The target is an MmcQ/YjbR family DNA-binding protein from Eubacteriales.

Target sequence: MNATAKEVMEYCLTKKDAYIEYPFGEIPIVFKVRKKIFAELYPNPEDYKITLKCDMVLADFYREQYPSIVVRGYHCPPVQQPYRNTIWIDRINKEILFDMIDHSFLQVIKSLPKREQIDFSEYL

Starting binder: SSDIATPEELKVLRVLIKGLGRLGLKEVLRKKARKQPGDVTEIVKETMRKIIREAVRKGKDTPEEVLEIVKQYL

Here is the predicted structure of the unmutated complex.
Amino acid sequence: MNATAKEVMEYCLTKKDAYIEYPFGEIPIVFKVRKKIFAELYPNPEDYKITLKCDMVLADFYREQYPSIVVRGYHCPPVQQPYRNTIWIDRINKEILFDMIDHSFLQVIKSLPKREQIDFSEYL
Amino acid sequence: SSDIATPEELKVLRVLIKGLGRLGLKEVLRKKARKQPGDVTEIVKETMRKIIREAVRKGKDTPEEVLEIVKQYL
Repeated sequence: MNATAKEVMEYCLTKKDAYIEYPFGEIPIVFKVRKKIFAELYPNPEDYKITLKCDMVLADFYREQYPSIVVRGYHCPPVQQPYRNTIWIDRINKEILFDMIDHSFLQVIKSLPKREQIDFSEYL
Repeated sequence: SSDIATPEELKVLRVLIKGLGRLGLKEVLRKKARKQPGDVTEIVKETMRKIIREAVRKGKDTPEEVLEIVKQYL
């Protein structure tokens, strides 16, 4: 696993109550909070990608700003694809990538019942 | 086209993304965009670009400063 992918995994796991699953063996590596996916890492050699949840407008913004680096997520049904981006993690600034991870985690937290969101106030 | 990639622009973008999410301002911008002809998503994206360019031009990059600029587009 390359150095960037290791850093991404470590960063995802800094999120409160985050945990890993391997639903199909080695690929993807799935990061969850409260049983909801906030990141999917595809650690294919020389082609490392991550799929993240994103606000639909912001997702379009990122795809326009980083053509051929950030694309619509395609590991999900078409109705969900506007709310997902897939990113080549070795081709983008790490600060931007980590901001995208933060945003994906926040999207998941905001989808929880309000009583559960209280536990994540530091992210809201 | 893709004018948002300088360190200054990225800093403002990060502030804007966080502020829009926290304050529900994205939904206000979407609501305003629906009153105009054209694609709502494209209108909101262009509004965000204008905000970023103005903030960078004025040397503004704090949450309070960027919010004041956002208000001009509400």

Every structure and binding effect described here is computed rather than measured.

## Design 1: I4W

We begin with I4W, at a binder loop residue that makes a backbone hydrogen bond to target Q65. What follows for predicted binding is no net effect, so the starting binder remains our working design. The variant cannot be placed reliably on the target, which leaves tryptophan's contacts uncertain.

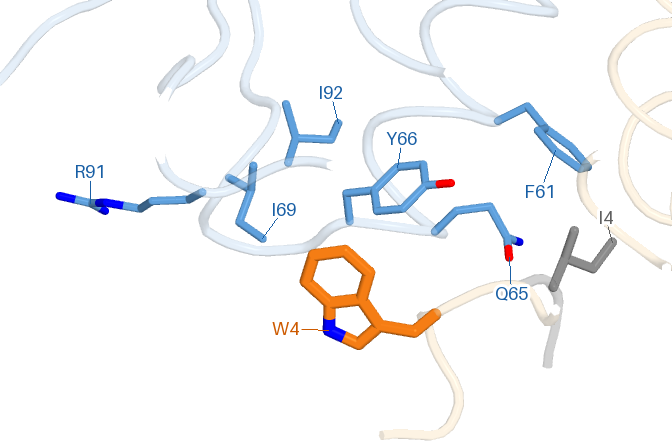
I4W laid onto the earlier pose, with the old side chain gray, the new one orange, and target residues including F61, Q65 and Y66 blue. Throughout, dashed lines are the polar contacts of just the one model drawn; the text goes by what most predictions agree on, which may be fewer bonds.

## Design 2: A5L

Next door, A5L replaces an alanine with no lasting target contact. Introduced into this binder, it improves predicted binding, and we keep it. Leucine rests against target F61 and makes a backbone hydrogen bond to Q65, probably anchoring the loop.

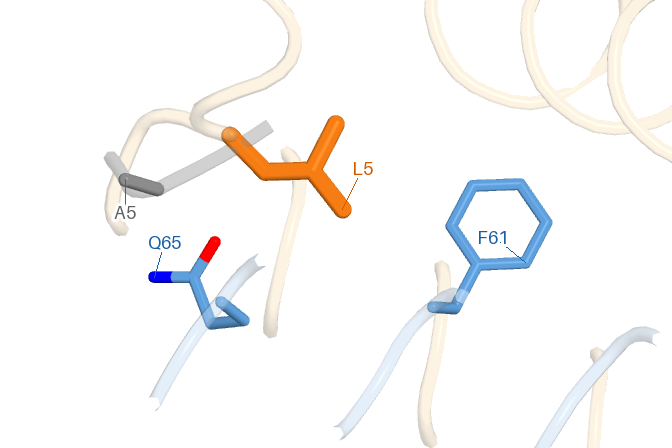
A5L near target F61 and Q65, with the old binder laid onto the new pose.

## Design 3: D3E

D3E lengthens an acidic loop residue lying near the similarly charged target E64. It makes for an unchanged binder in the prediction, so D3 stays. Glutamate has no steady contact, suggesting that the original repulsion costs little.

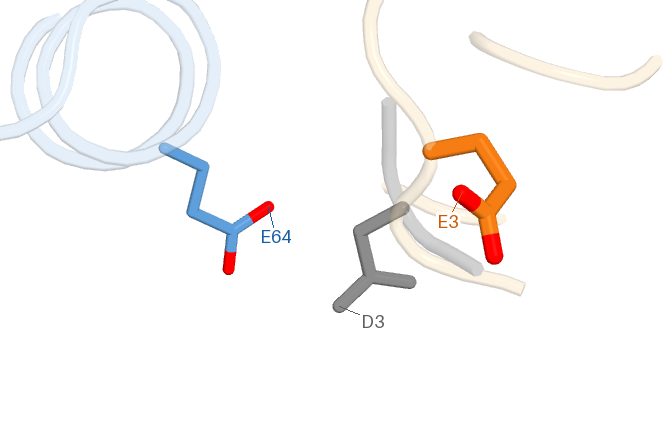
D3E beside target E64.

## Design 4: V44W

In helix 3, V44W enlarges a valine that sits against target V57. Relative to the working design, this reduces predicted binding, and we set it aside. Tryptophan still touches only V57, so it may add awkward bulk without gaining a partner.

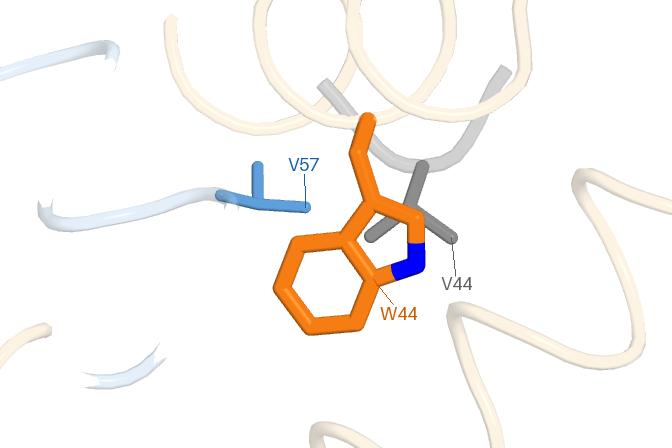
V44W beside target V57.

## Design 5: L10I

Now we change helix 1 by L10I, where leucine touches target Q65. The predicted result is enhanced binding, and the mutation carries forward. Isoleucine contacts target I96 instead, plausibly a better partner for a hydrophobic side chain than polar glutamine.

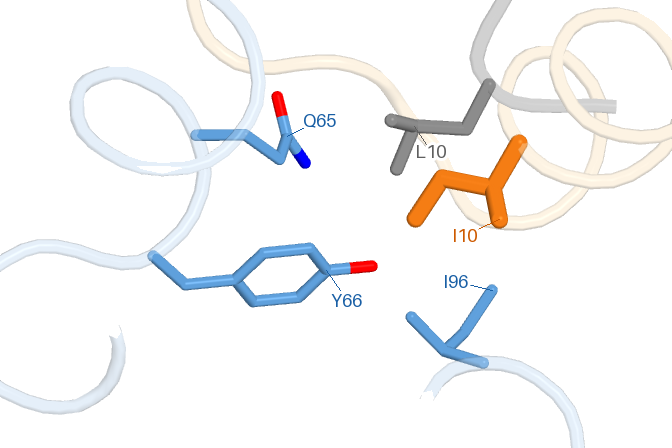
L10I with target Q65, Y66 and I96.

## Design 6: M48E

M48E puts an acid in helix 3, where methionine lies against target F61. This mutation severely impairs modelled binding, so M48 stays. No reliable bound arrangement emerges. The likely problem is the cost of burying a charge against an aromatic ring.

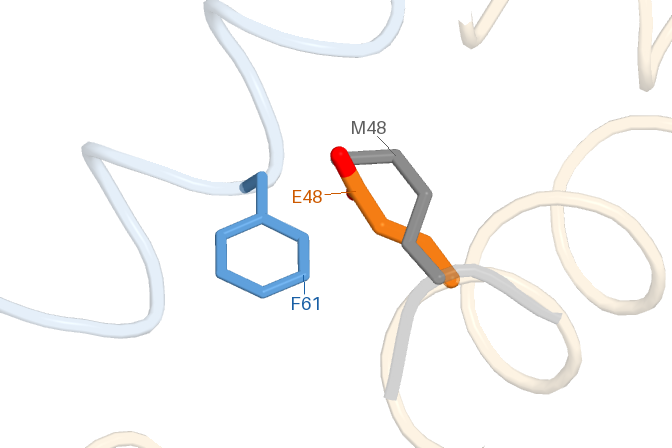
M48E laid onto the earlier pose, beside target F61.

## Design 7: E42R

E42R reverses a negative charge in helix 3 near acidic target D60. It makes for a worse predicted binder, and we retain E42. Arginine forms no lasting contact, so removing the repulsion brings no salt bridge. The contacts do not explain the decline.

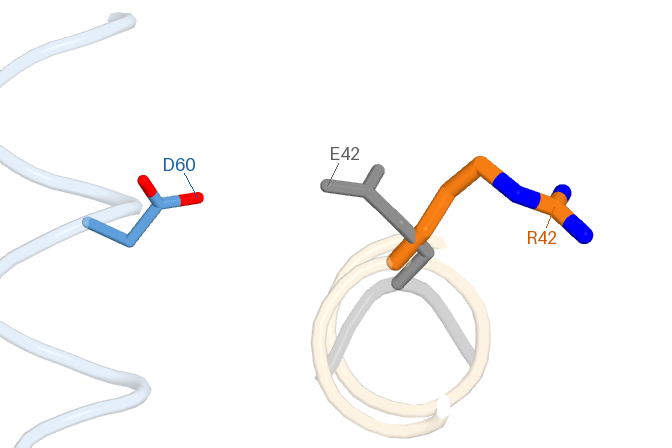
E42R beside target D60.

## Design 8: R30I

In helix 2, R30I replaces an arginine that currently has no steady target partner. What this does to predicted binding is essentially nothing, and R30 stays. Isoleucine finds no partner either.

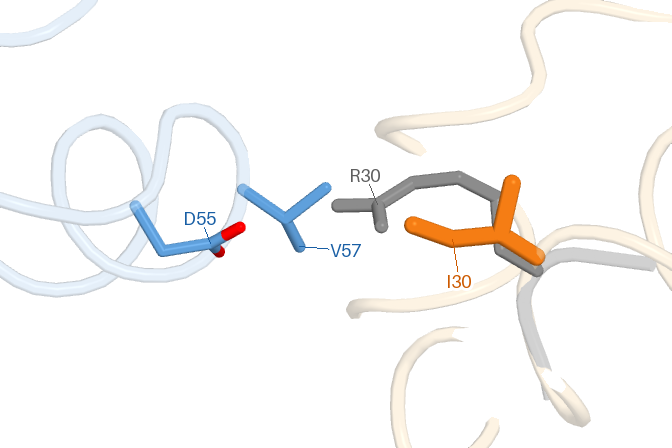
R30I with target D55 and V57.

## Design 9: G19V/R22K

Helix 1 is changed by G19V/R22K. The glycine has no steady target contact, while the arginine grazes target K110 and L124. What follows is a large predicted enhancement, and both mutations join the working design.

V19 still has no regular partner, and K22 only brushes target L124, so contacts do not explain the gain. Replacing flexible glycine might steady the helix, but we cannot credit either mutation alone.

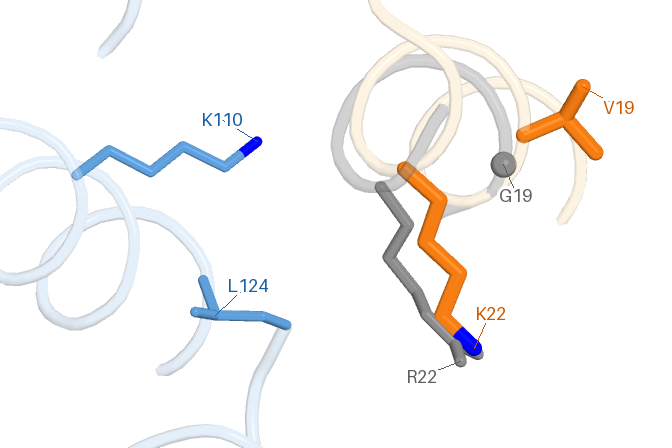
G19V/R22K with target K110 and L124.

## Design 10: R14Y

R14Y replaces a helix 1 arginine that forms salt bridges with target E95 and D99 and leans on I96 and D99. Introduced here, it greatly impairs predicted binding and is dropped. Tyrosine still touches D99, and several contacts shift elsewhere, but both salt bridges disappear. This acidic patch appears to need a positive charge.

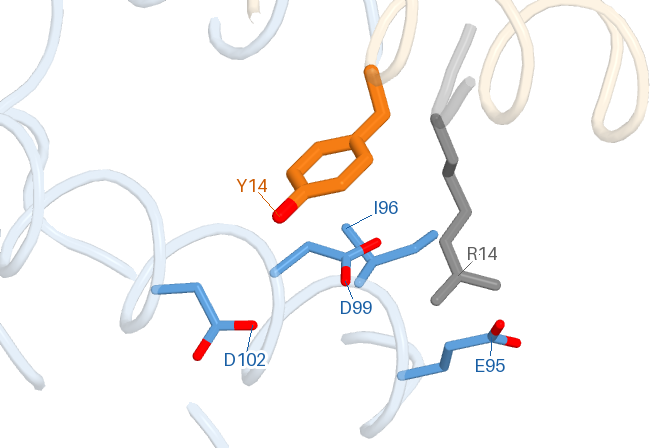
R14Y with target E95, I96, D99 and D102.

## Design 11: R49W

In helix 3, R49W replaces an arginine that touches target F61 and pairs with E64. It makes for a far worse predicted binder, so R49 stays. Tryptophan keeps the F61 contact but loses the salt bridge, while binder I4 and L5 lose packing against target Q65 and F61, respectively. Both kinds of loss may contribute.

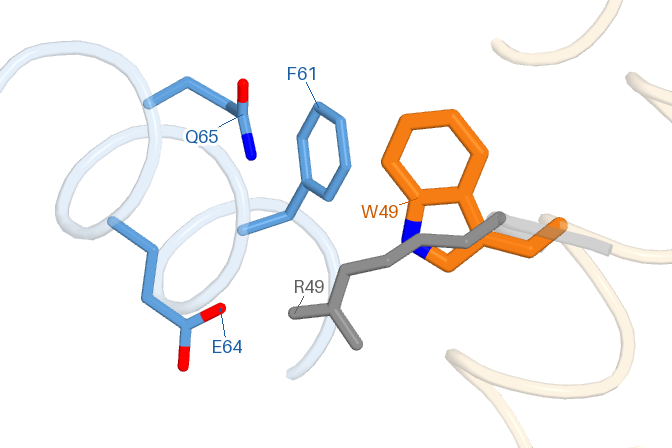
R49W with target F61, E64 and Q65.

## Design 12: T41V

T41V swaps a hydroxyl for a methyl where helix 3 meets target V57 and D60. Relative to the working design, it does essentially nothing to computed binding, and we retain T41. Valine touches the same residues, suggesting that the hydroxyl is dispensable.

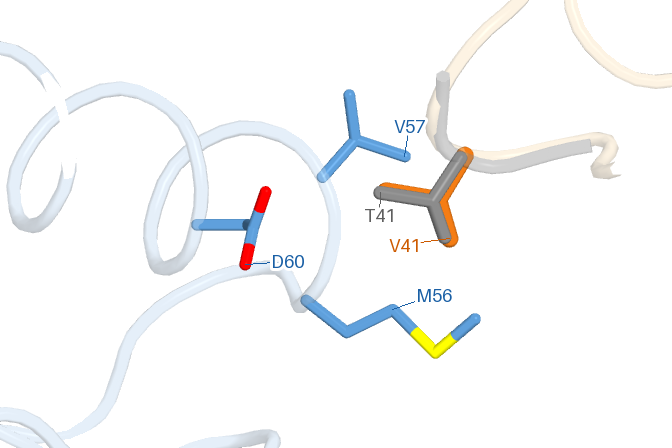
T41V with target M56, V57 and D60.

## Design 13: L13F

Back in helix 1, we make L13F, where leucine contacts target F61. Enhanced binding is predicted, and we keep the mutation. Phenylalanine reaches target L58, F61 and Y62, probably covering this hydrophobic patch more fully. Meanwhile, binder D3 gains a backbone hydrogen bond to target Q65, and binder I4 loses its packing there.

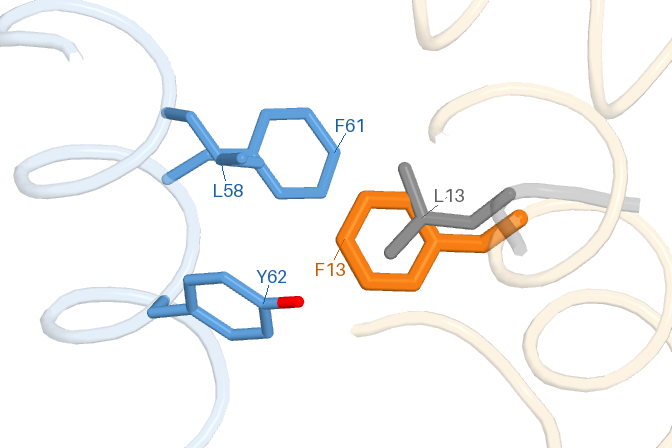
L13F with target L58, F61 and Y62.

## Design 14: I4V/V44A

I4V/V44A trims two side chains, the first brushing target E64 and Q65, the second resting on V57. Together they impair predicted binding, and neither is kept.

V4 grazes target Q65 and A44 still meets target V57. Binder K22 gains a backbone hydrogen bond to target K110, but binder K26 and T41 lose their salt bridge to D55 and packing on V57, respectively. The binder may settle differently, though we cannot say which mutation is responsible.

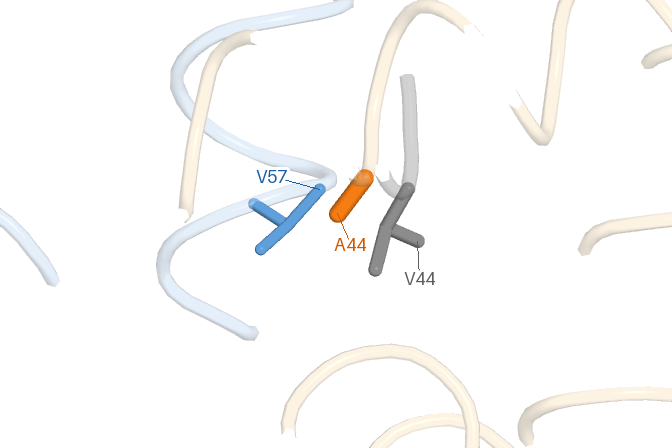
V44A beside target V57.

## Design 15: R14V

R14V puts a small hydrophobic residue where arginine touches target E95 and I96 and forms salt bridges with E95 and D99. It makes for a far worse binder in the prediction and is dropped. The variant has no dependable placement. Like tyrosine, valine is uncharged, which again points to the salt bridges.

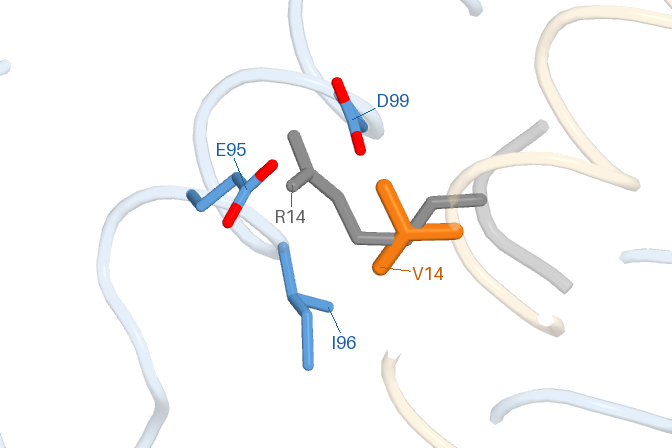
R14V with target E95, I96 and D99.

## Design 16: I4E/K45F

In I4E/K45F, the outgoing isoleucine skims target E64 and Q65, while the helix 3 lysine lies against target D60 and F61 and forms salt bridges with D60 and E64. This variant sharply reduces predicted binding, and we keep neither mutation. Its bound arrangement is uncertain. Removing a positive charge and adding a negative one near target acids could both hurt, but their effects are not separated.

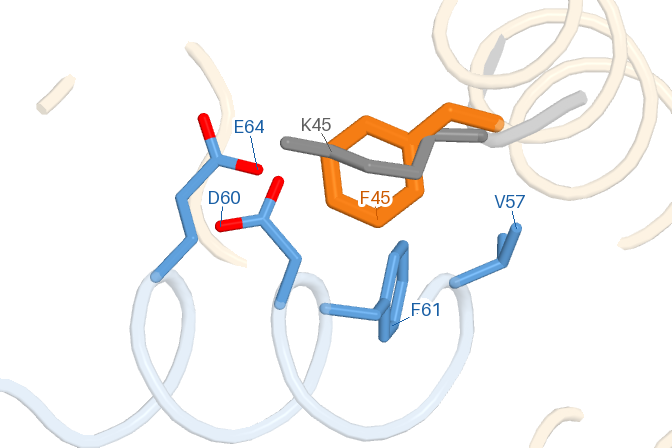
K45F with target V57, D60, F61 and E64.

## Design 17: L5H

We change the loop by L5H, where leucine contacts target F61 and Q65 and makes a backbone hydrogen bond to the latter. What follows is a predicted impairment, so L5 stays. Histidine holds no steady contact, and binder I4 takes over from D3 in bonding to target Q65. As with alanine, the missing ingredient seems to be hydrophobic packing.

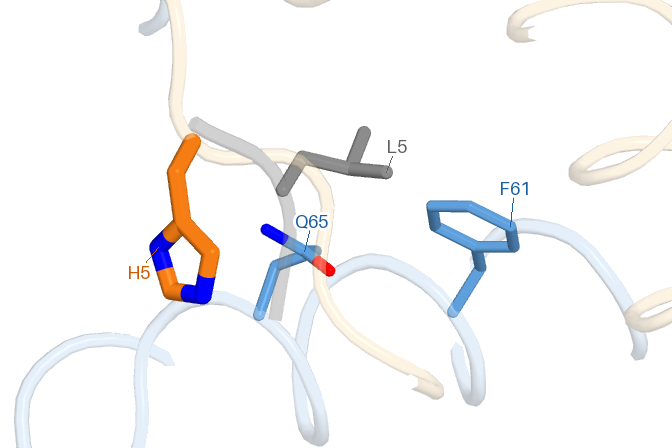
L5H with target F61 and Q65.

## Design 18: K26F

In helix 2, K26F replaces a lysine that touches target D55 and forms a salt bridge with it. Introduced into this binder, it improves predicted binding and carries forward. Phenylalanine contacts target D55 and L58, so hydrophobic packing may outweigh the lost charge pair. Binder K22 also gains a backbone hydrogen bond to target K110, and binder R30 now meets target V57.

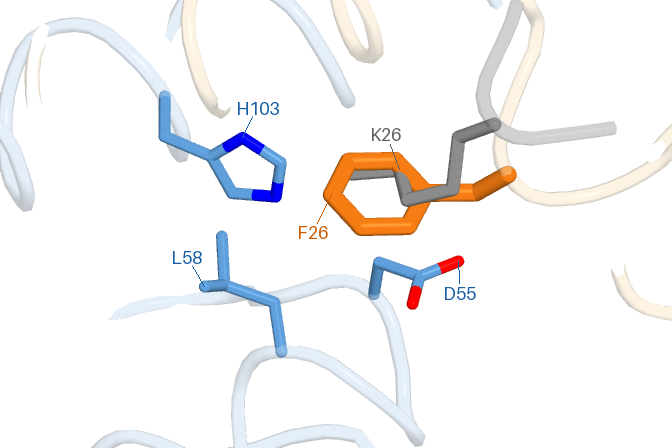
K26F with target D55, L58 and H103.

## Design 19: I10V

I10V shortens an isoleucine that now only grazes target Y66 and I96. It makes for an essentially unchanged predicted binder, and we retain I10. Valine still brushes I96, suggesting that the extra carbon contributes little.

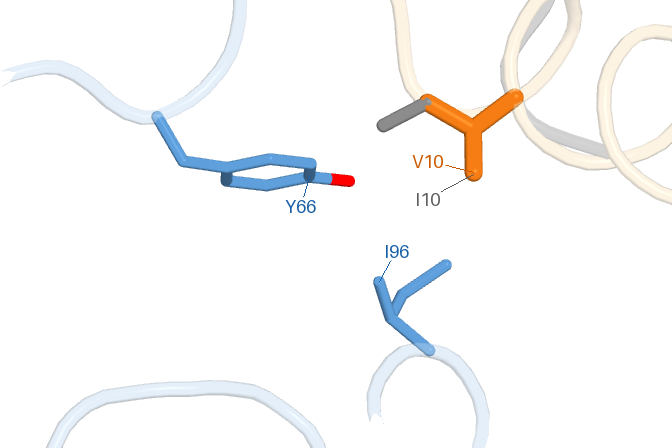
I10V with target Y66 and I96.

## What this target wants

The best design overall carries A5L/L10I/L13F/G19V/R22K/K26F. It is predicted to bind far better than the start, with a confidently modelled interface.

Final binder: SSDILTPEEIKVFRVLIKVLGKLGLFEVLRKKARKQPGDVTEIVKETMRKIIREAVRKGKDTPEEVLEIVKQYL

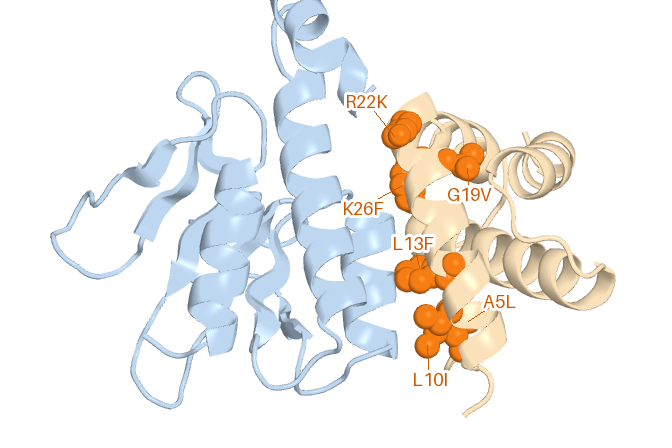
The final complex, with the target pale blue, the binder pale orange, and side chains that differ from the start shown as orange spheres.

The predictions favor hydrophobic cover over target V57, L58, F61 and Y62. The binder supplies it through aliphatic L5, I17 and V44, flexible M48, and aromatic F13 and F26, while its loop makes backbone hydrogen bonds to target Q65. Isoleucine or valine suits binder position 10, and V19 and K22 are favored as a pair.

Around that patch, the predictions favor long, positive side chains facing target acids: binder R14 with E95 and D99, binder R49 with E64, and probably binder K45 with D60 and E64. Binder position 26 is the exception, where a ring fares better than a salt bridge.

On the binder, they argue against removing the charge at 14 or 49, placing an acid at 48, or using histidine at 5, arginine at 42 or tryptophan at 44.